# Editing a helical minibinder against an archaeal NUDIX protein

The target is a NUDIX domain-containing protein, or possibly one domain of it, from a Candidatus Aenigmatarchaeota archaeon: MKIPRIVASVILKKENKILLVKEVLEDFNEHWIFPGGGVDFGETIFDAAKREVKEEIGLDIEIKEFLGFKEAIFPKYDYHTLIFFFMAEPLNNKIIKSDKILDARYFTKEEIKNLKLVQSAEWILEDVYKKGILG

The starting design is a 65-residue minibinder: SSFLSPEEKEQYRRLLQRAIQRVQNELRMYREDPEFKEDENREQKIRILERMLEALEEYLEKISN

Folding the sequences together gives this model.
């Protein structure tokens, strides 16, 4: 049974850099994506954002702002989500990646231009750049 | 903003309506539930949820034409 999901995705800012994680996606390609995941029963959207970042990269966060939302529908992969994007700041510094995360690093605006990003990350970054979040 | 099939429009509408309901419920929790009155970032979370609701409702109206 396929149920559309609500996803919380986090743009973690430290100084003028943002954190991205590298994952193998459902098409078996490696892409950079913002950390995050689905909102589970019994938790708030904020709780899901905090839980997913902690699970994936070991960081505690403080959510600062809502940046936008995007629907992501990929029928071939049985994927139907609505993604909320939040800007947040880390409360600790040591990244401890889960097994599913190939890499996790902070990037400057210039460095991001060289990354292979998922479409949703490319989409929200246009707003991030317009708002001057990365200088 | 591009043309959607009737089935795609209905899928988006359902997902948006569920998201709106969840955001409304969380707003009610932060505004009214005693357990959330002591949340350190309560007012900020309310503002964030209000912006989320506004964005979702605007989009739902846009695709309902």
């Amino acid at each position: 049974m396929k149920i559309p999901r609500i996803v919380a995705s986090v743009i973690l800012k430290k100084e003028n850099k943002i954190l991205l994680v590298k994952e193998v996606l459902e098409d078996f390609n490696e892409h950079w994506i913002f950390p995050g995941g689905g909102v589970d029963f019994g938790e708030t959207i904020f709780d899901a954002a905090k839980r997913e970042v902690k699970e994936e990269i070991g960081l505690d966060i403080e959510i600062k702002e809502f940046l936008g939302f995007k629907e992501a529908i990929f029928p071939k992969y049985d994927y139907h989500t609505l993604i909320f994007f939040f800007m947040a700041e880390p409360l600790n510094n040591k990244i401890i990646k889960s097994d599913k995360i190939l890499d996790a690093r902070y990037f400057t605006k210039e460095e991001i231009k060289n990354l292979k990003l998922v479409q949703s990350a490319e989409w929200i970054l246009e707003d991030v750049y317009k708002k001057g979040i990365l200088g | 903003s591009s043309f959607l099939s009737p089935e795609e429009k209905e899928q988006y509408r359902r997902l948006l309506q569920r998201a709106i309901q969840r955001v409304q419920n969380e707003l009610r929790m932060y505004r009214e539930d005693p357990e959330f009155k002591e949340d350190e970032n309560r007012e900020q979370k309310i503002r964030i949820l209000e912006r989320m609701l506004e964005a979702l409702e605007e989009y739902l109206e846009k695709i309902s034409n």

The site on the target is a largely hydrophobic surface. Its strands supply Ile6, Phe66, Phe69, Leu82, Phe84 and Phe86, a helix adds Ile45 and Phe46, and acidic residues such as Glu62 and Glu71 lie alongside. The binder covers this surface with two helices joined by a loop.

Every structure and outcome here is a computed prediction, not a laboratory measurement. Each variant is made from the incumbent, the best design so far, and compared with it. Edited residues always belong to the binder.

## Phe36Leu and Met52Tyr

With Phe36Leu and Met52Tyr, predicted binding is sharply reduced. Met52, in the second helix, lies against the target's Ile45, Phe66, Phe84 and Phe86. Tyrosine loses Phe66, the binder shifts, and its Leu15 and Leu16 leave target Leu82. A rigid, polar-tipped ring may fit this hollow less well than flexible methionine. The loop edit removes only a glancing contact with target Thr44, though its share cannot be separated.

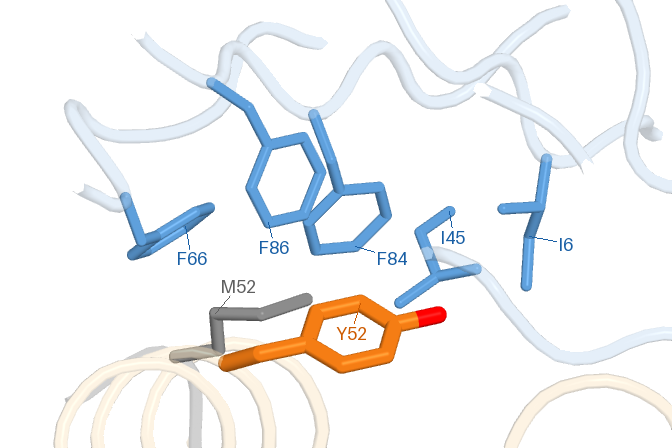
Met52Tyr beside target Ile45, Phe66, Phe84 and Phe86, with the old side chain gray, the new one orange and target residues blue. Only one of the repeated predictions is pictured each time, with dashes for its possible hydrogen bonds; the discussion ignores those that don't recur across predictions.

## Tyr30Trp and Asn41Tyr

The variant carrying Tyr30Trp and Asn41Tyr comes out far behind in the prediction. Tyr30, in the first helix, rests on target Phe46, which tryptophan only grazes. Tyr41 in the loop gains contact with target Glu62 and new hydrogen bonds appear elsewhere, but binder Leu16 leaves target Leu82. The lost hydrophobic packing plausibly outweighs these gains.

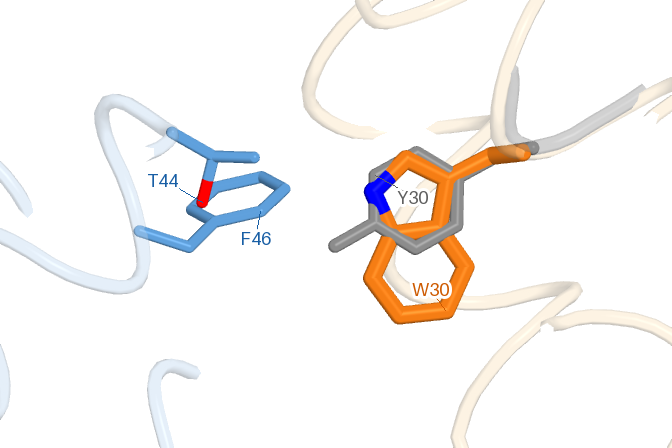
Tyr30Trp with target Thr44 and Phe46.

## Tyr12Leu and Gln44Tyr

Tyr12Leu with Gln44Tyr underperforms badly in silico. Leucine keeps the first helix's contact with target Glu71. In the second helix, Gln44 hydrogen-bonds to the backbone of target Lys64, whereas tyrosine finds no stable partner. That lost bond is the visible cost, although either edit could contribute.

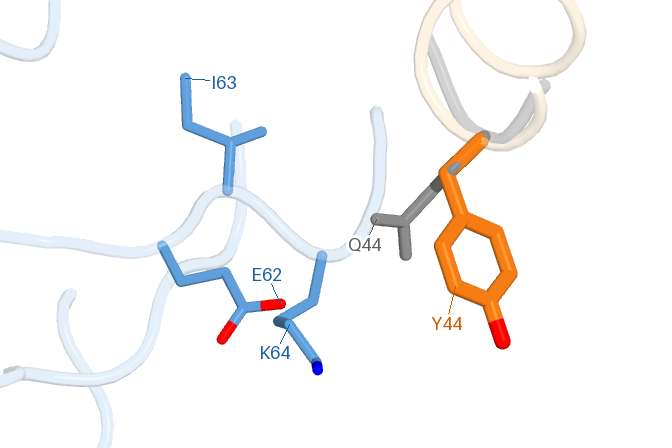
Gln44Tyr near target Glu62, Ile63 and Lys64.

## Ala19Val and Tyr30Lys

Ala19Val and Tyr30Lys make the design much less likely to bind, by the model. The variant has no reliable placement, so only the old contacts can guide us. Ala19 faces the target's Ile6, Leu82 and Phe84, where branched valine might crowd the first helix. Lysine also removes the ring that rested on target Phe46.

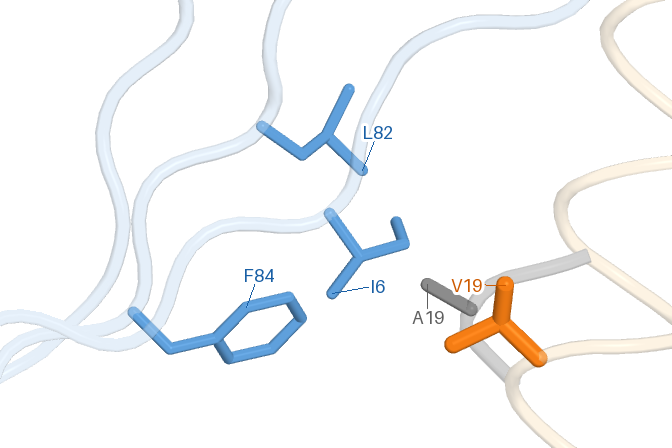
Ala19Val facing target Ile6, Leu82 and Phe84.

## Asn41Arg and Ile48Lys

Predicted affinity is far lower with Asn41Arg and Ile48Lys, and the model cannot settle on a bound arrangement. Asn41 only brushes target Glu62, while Ile48, in the second helix, packs against target Phe46, Glu65 and Phe86. Placing a charge between those aromatic rings is the likelier problem.

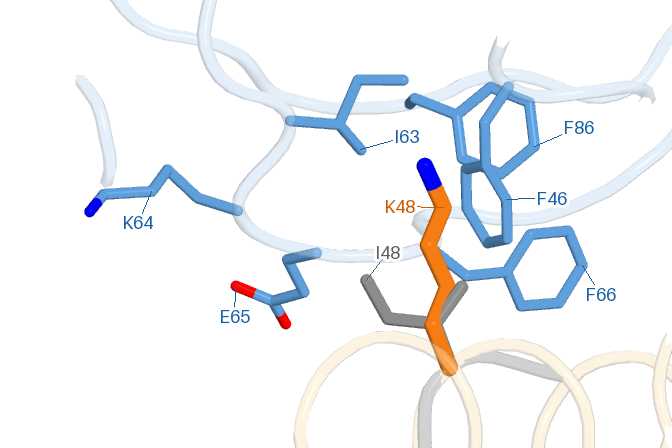
Ile48Lys, overlaid on the earlier design's pose, with target Phe46, Glu65, Phe66 and Phe86.

## Arg18Asn and Leu56Phe

Combining Arg18Asn with Leu56Phe reduces predicted binding. Arg18 reaches from the first helix to hydrogen-bond with the backbone of target Pro4, a contact the shorter asparagine loses. Phe56 meets the same target residues as leucine, namely Phe69, Leu82 and Phe84, so its extra bulk brings no new partner to offset the loss.

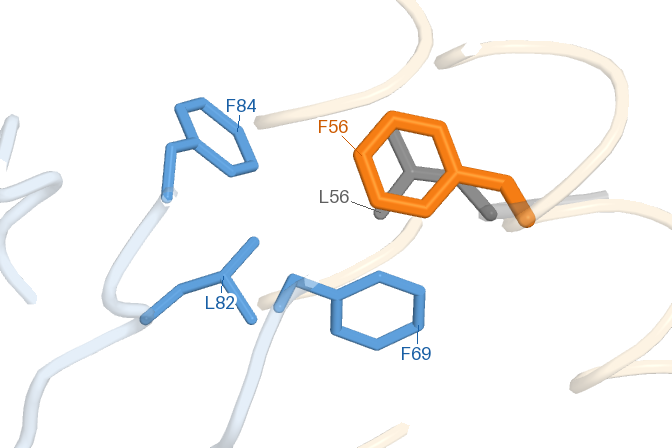
Leu56Phe against target Phe69, Leu82 and Phe84.

## Leu15Ala and Met52Tyr

Leu15Ala paired with Met52Tyr falls far behind in the prediction. No dependable complex emerges. Alanine removes most of a side chain that covered target Pro4, Thr81 and Leu82. Both variants containing Tyr52 fare very poorly, which casts suspicion on it without isolating it.

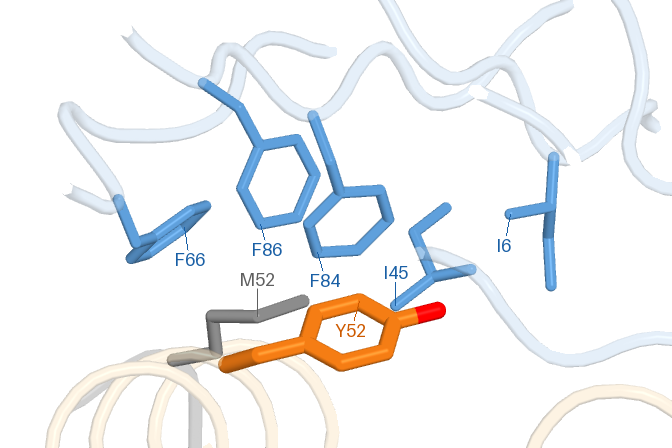
Met52Tyr among target Ile6, Ile45, Phe66, Phe84 and Phe86.

## Ile48Gln and Arg51Lys

With Ile48Gln and Arg51Lys, predicted affinity is lower. Glutamine keeps target Phe46 and Glu65 and hydrogen-bonds to the Phe66 backbone, but loses Phe86. Lys51 no longer shows arginine's close approach to the like-charged target Lys131, while binder Leu16 slips off target Leu82. As with Ile48Lys, the result suggests that position 48 prefers a nonpolar side chain.

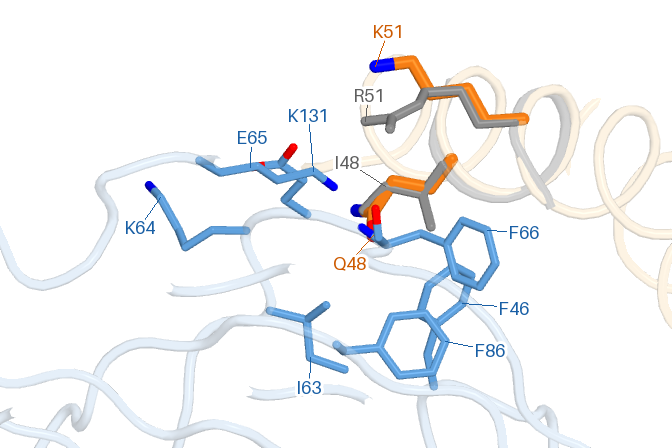
Ile48Gln and Arg51Lys with target Phe46, Glu65, Phe66, Phe86 and Lys131.

## Glu26Asp and Leu49Phe

Glu26Asp and Leu49Phe together underperform by a wide margin in silico, leaving the binder's position uncertain. Glu26, in the first helix, lies on target Thr44 and Ile45 and hydrogen-bonds to the Ile45 backbone. Aspartate may be too short to do this. Phenylalanine could also crowd target Phe46, which Leu49 contacts from the second helix.

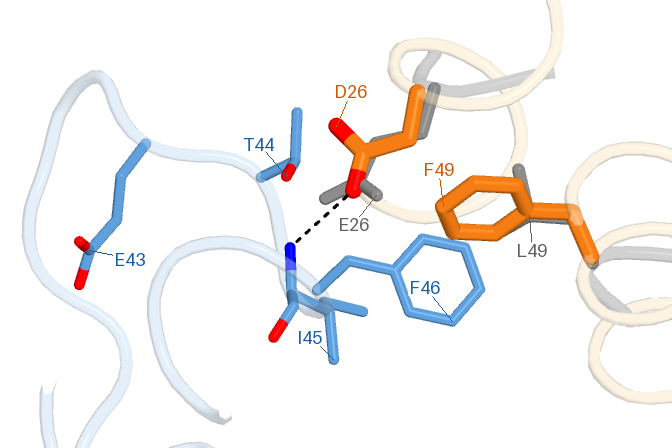
Glu26Asp and Leu49Phe beside target Glu43, Thr44, Ile45 and Phe46.

## Tyr12Met and Ala55Ile

By the model, Tyr12Met with Ala55Ile is less likely to bind. Met12 retains target Glu71, and Ile55 retains target Phe66 and Phe69, but binder Leu16 loses target Leu82. The larger residue at 55 might lift the second helix, though the contacts offer little explanation.

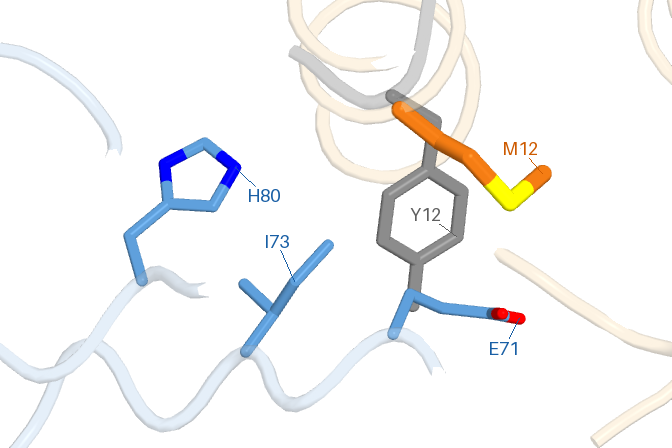
Tyr12Met near target Glu71, Ile73 and His80.

## Gln11Ala and Tyr12Ile

Gln11Ala with Tyr12Ile outperforms the incumbent in silico. Ile12 keeps target Glu71 and adds Ile73, a hydrophobic partner that tyrosine, leucine and methionine did not engage. Ala11 only skims target Ile73 and His80. Elsewhere, binder Ala19 settles onto target Leu82, and binder Tyr59 hydrogen-bonds to target Glu71. The smaller side chains may let the first helix seat more closely. Both edits are carried forward.

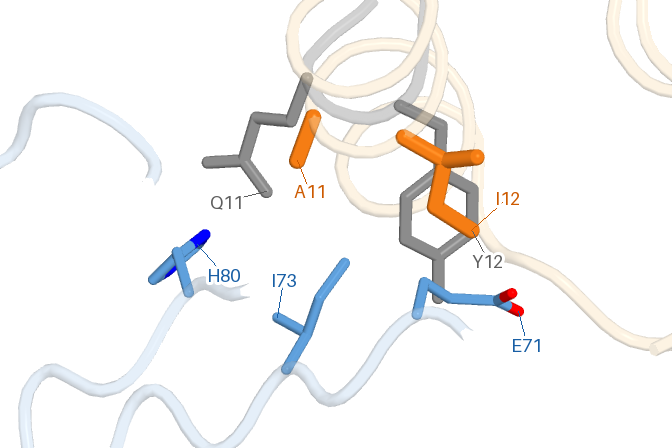
Tyr12Ile and Gln11Ala with target Glu71, Ile73 and His80.

## Ala19Gly and Lys45Tyr

Adding Ala19Gly and Lys45Tyr improves predicted binding. Tyr45, in the second helix, contacts target Phe46 as lysine did, but offers an aromatic face in place of a charged chain. Gly19 has only faint contact with target Ile6 and Leu82, while binder Leu15 gains target Glu71. Glycine usually destabilizes helices, yet here it may permit a closer approach. Neither edit can be credited alone, and both enter the incumbent.

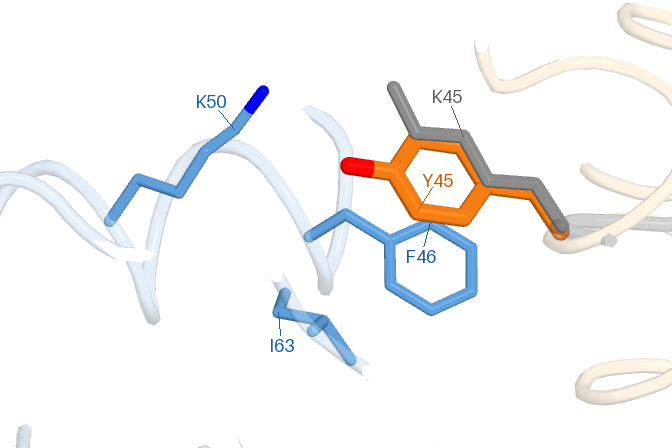
Lys45Tyr with target Phe46, Lys50 and Ile63.

## Arg14Ala and Tyr59Arg

Predicted binding is essentially unchanged by Arg14Ala and Tyr59Arg. Position 14 has no lasting target contact in either form. In the second helix, Arg59 keeps target Phe69 and replaces tyrosine's hydrogen bond to target Glu71 with a salt bridge. This looks like an even exchange, and the incumbent stays.

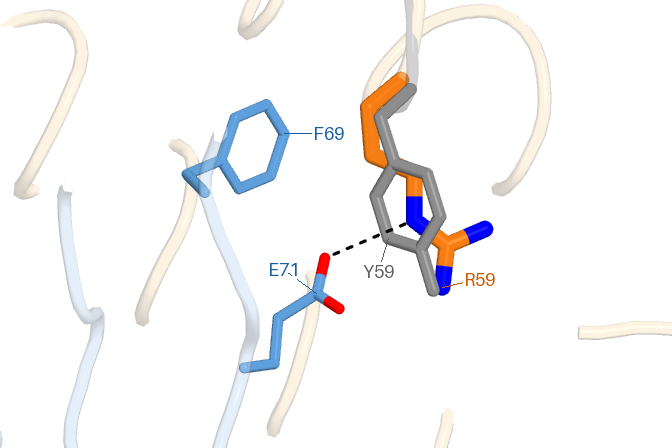
Tyr59Arg beside target Phe69 and Glu71.

## Leu15Gln and Gln44Lys

Leu15Gln with Gln44Lys comes out about level in the prediction. On the target, Gln15 gives up Ile73 and Thr81 but gains His80 and a hydrogen bond to the Arg5 backbone. Lys44 trades the bond to target Lys64 for one to the Ile63 backbone and a salt bridge with Glu62. Binder Tyr59 loses target Glu71. Gains and losses appear to cancel, and neither edit is kept.

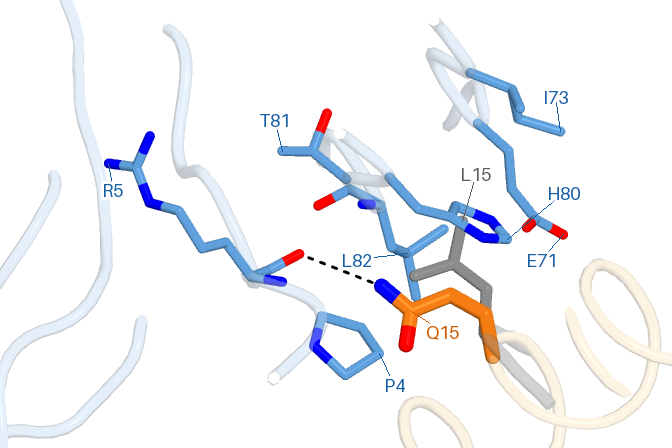
Leu15Gln with target Pro4, Arg5, Glu71, Ile73, His80, Thr81 and Leu82.

## Arg14Ala and Arg22Gln

Arg14Ala and Arg22Gln leave predicted affinity about where it was. Position 14 again stays clear of the target. Gln22, in the first helix, preserves packing on target Ile6 and Ile45 but drops arginine's hydrogen bond to the Glu43 backbone. That bond seems dispensable here, as do the lost contacts of binder Ile48 with target Glu65 and binder Leu56 with target Leu82. The incumbent stands.

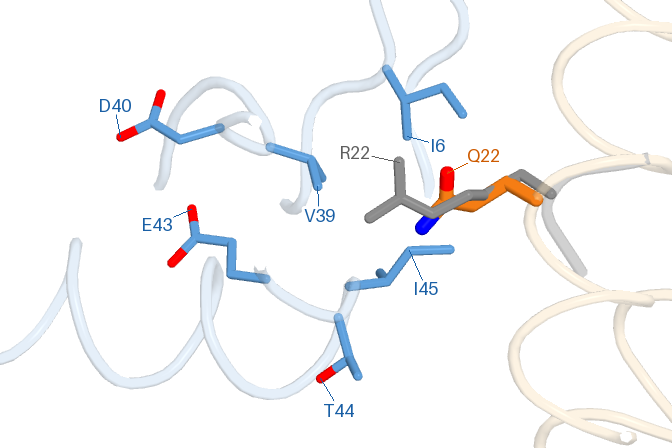
Arg22Gln near target Ile6, Glu43, Thr44 and Ile45.

## Leu15Gln and Phe36Tyr

The model rates Leu15Gln with Phe36Tyr about as likely to bind as the incumbent. Gln15 again bonds to the target's Arg5 backbone, while binder Tyr59 loses target Glu71 and binder Arg18 loses its packing on target Pro4. Tyr36 rests on target Thr44 just as phenylalanine does, so its hydroxyl adds nothing evident. These edits are not retained.

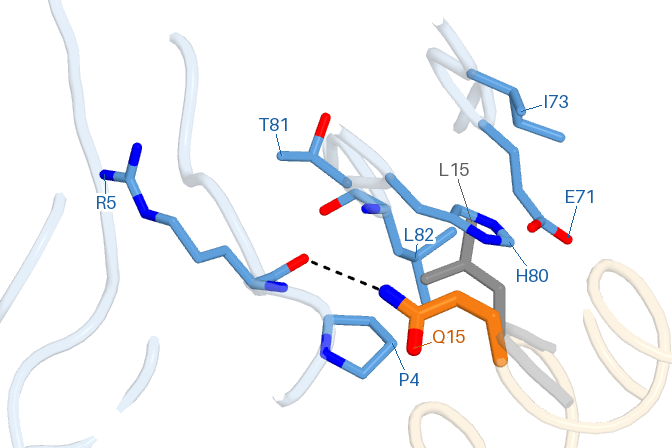
Leu15Gln among target Pro4, Arg5, Glu71, His80 and Leu82.

## What this target wants from a binder

The best design carries Gln11Ala, Tyr12Ile, Ala19Gly and Lys45Tyr: SSFLSPEEKEAIRRLLQRGIQRVQNELRMYREDPEFKEDENREQYIRILERMLEALEEYLEKISN

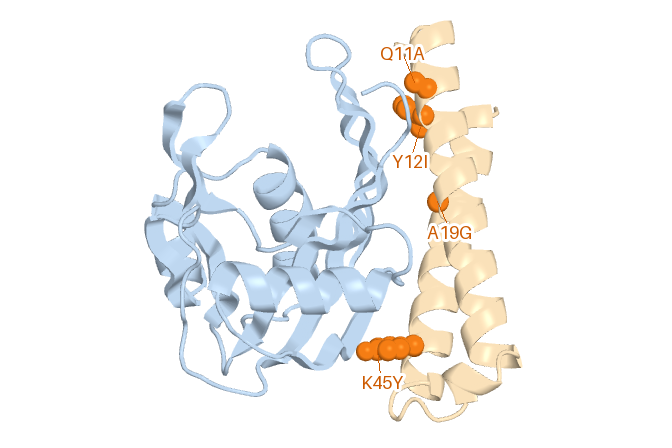
The final complex, with the target pale blue, the binder pale orange and side chains that differ from the start as orange spheres.

Its interface is confidently modelled, and its predicted binding is better than the starting design's. Because the edits came in pairs, preferences at single positions remain inferences.

The predictions favor a nonpolar second helix over the target's aromatic surface, with Ile48, Met52, Ala55 and Leu56 covering target Phe66, Phe69, Phe84 and Phe86. Around target Phe46, they favor binder Tyr30, Tyr45 and Leu49. On the first helix, they favor small residues at 11 and 19 and isoleucine at 12, reaching target Ile73.

At the margins, the predictions favor keeping binder Arg18, Glu26 and Gln44, which hydrogen-bond to the target backbone. They tolerate glutamine at 15 or 22, lysine at 44, tyrosine at 36 and arginine at 59. They disfavor variants with polar residues at 48, alanine at 15, or added bulk at 19, 30, 49, 52, 55 or 56.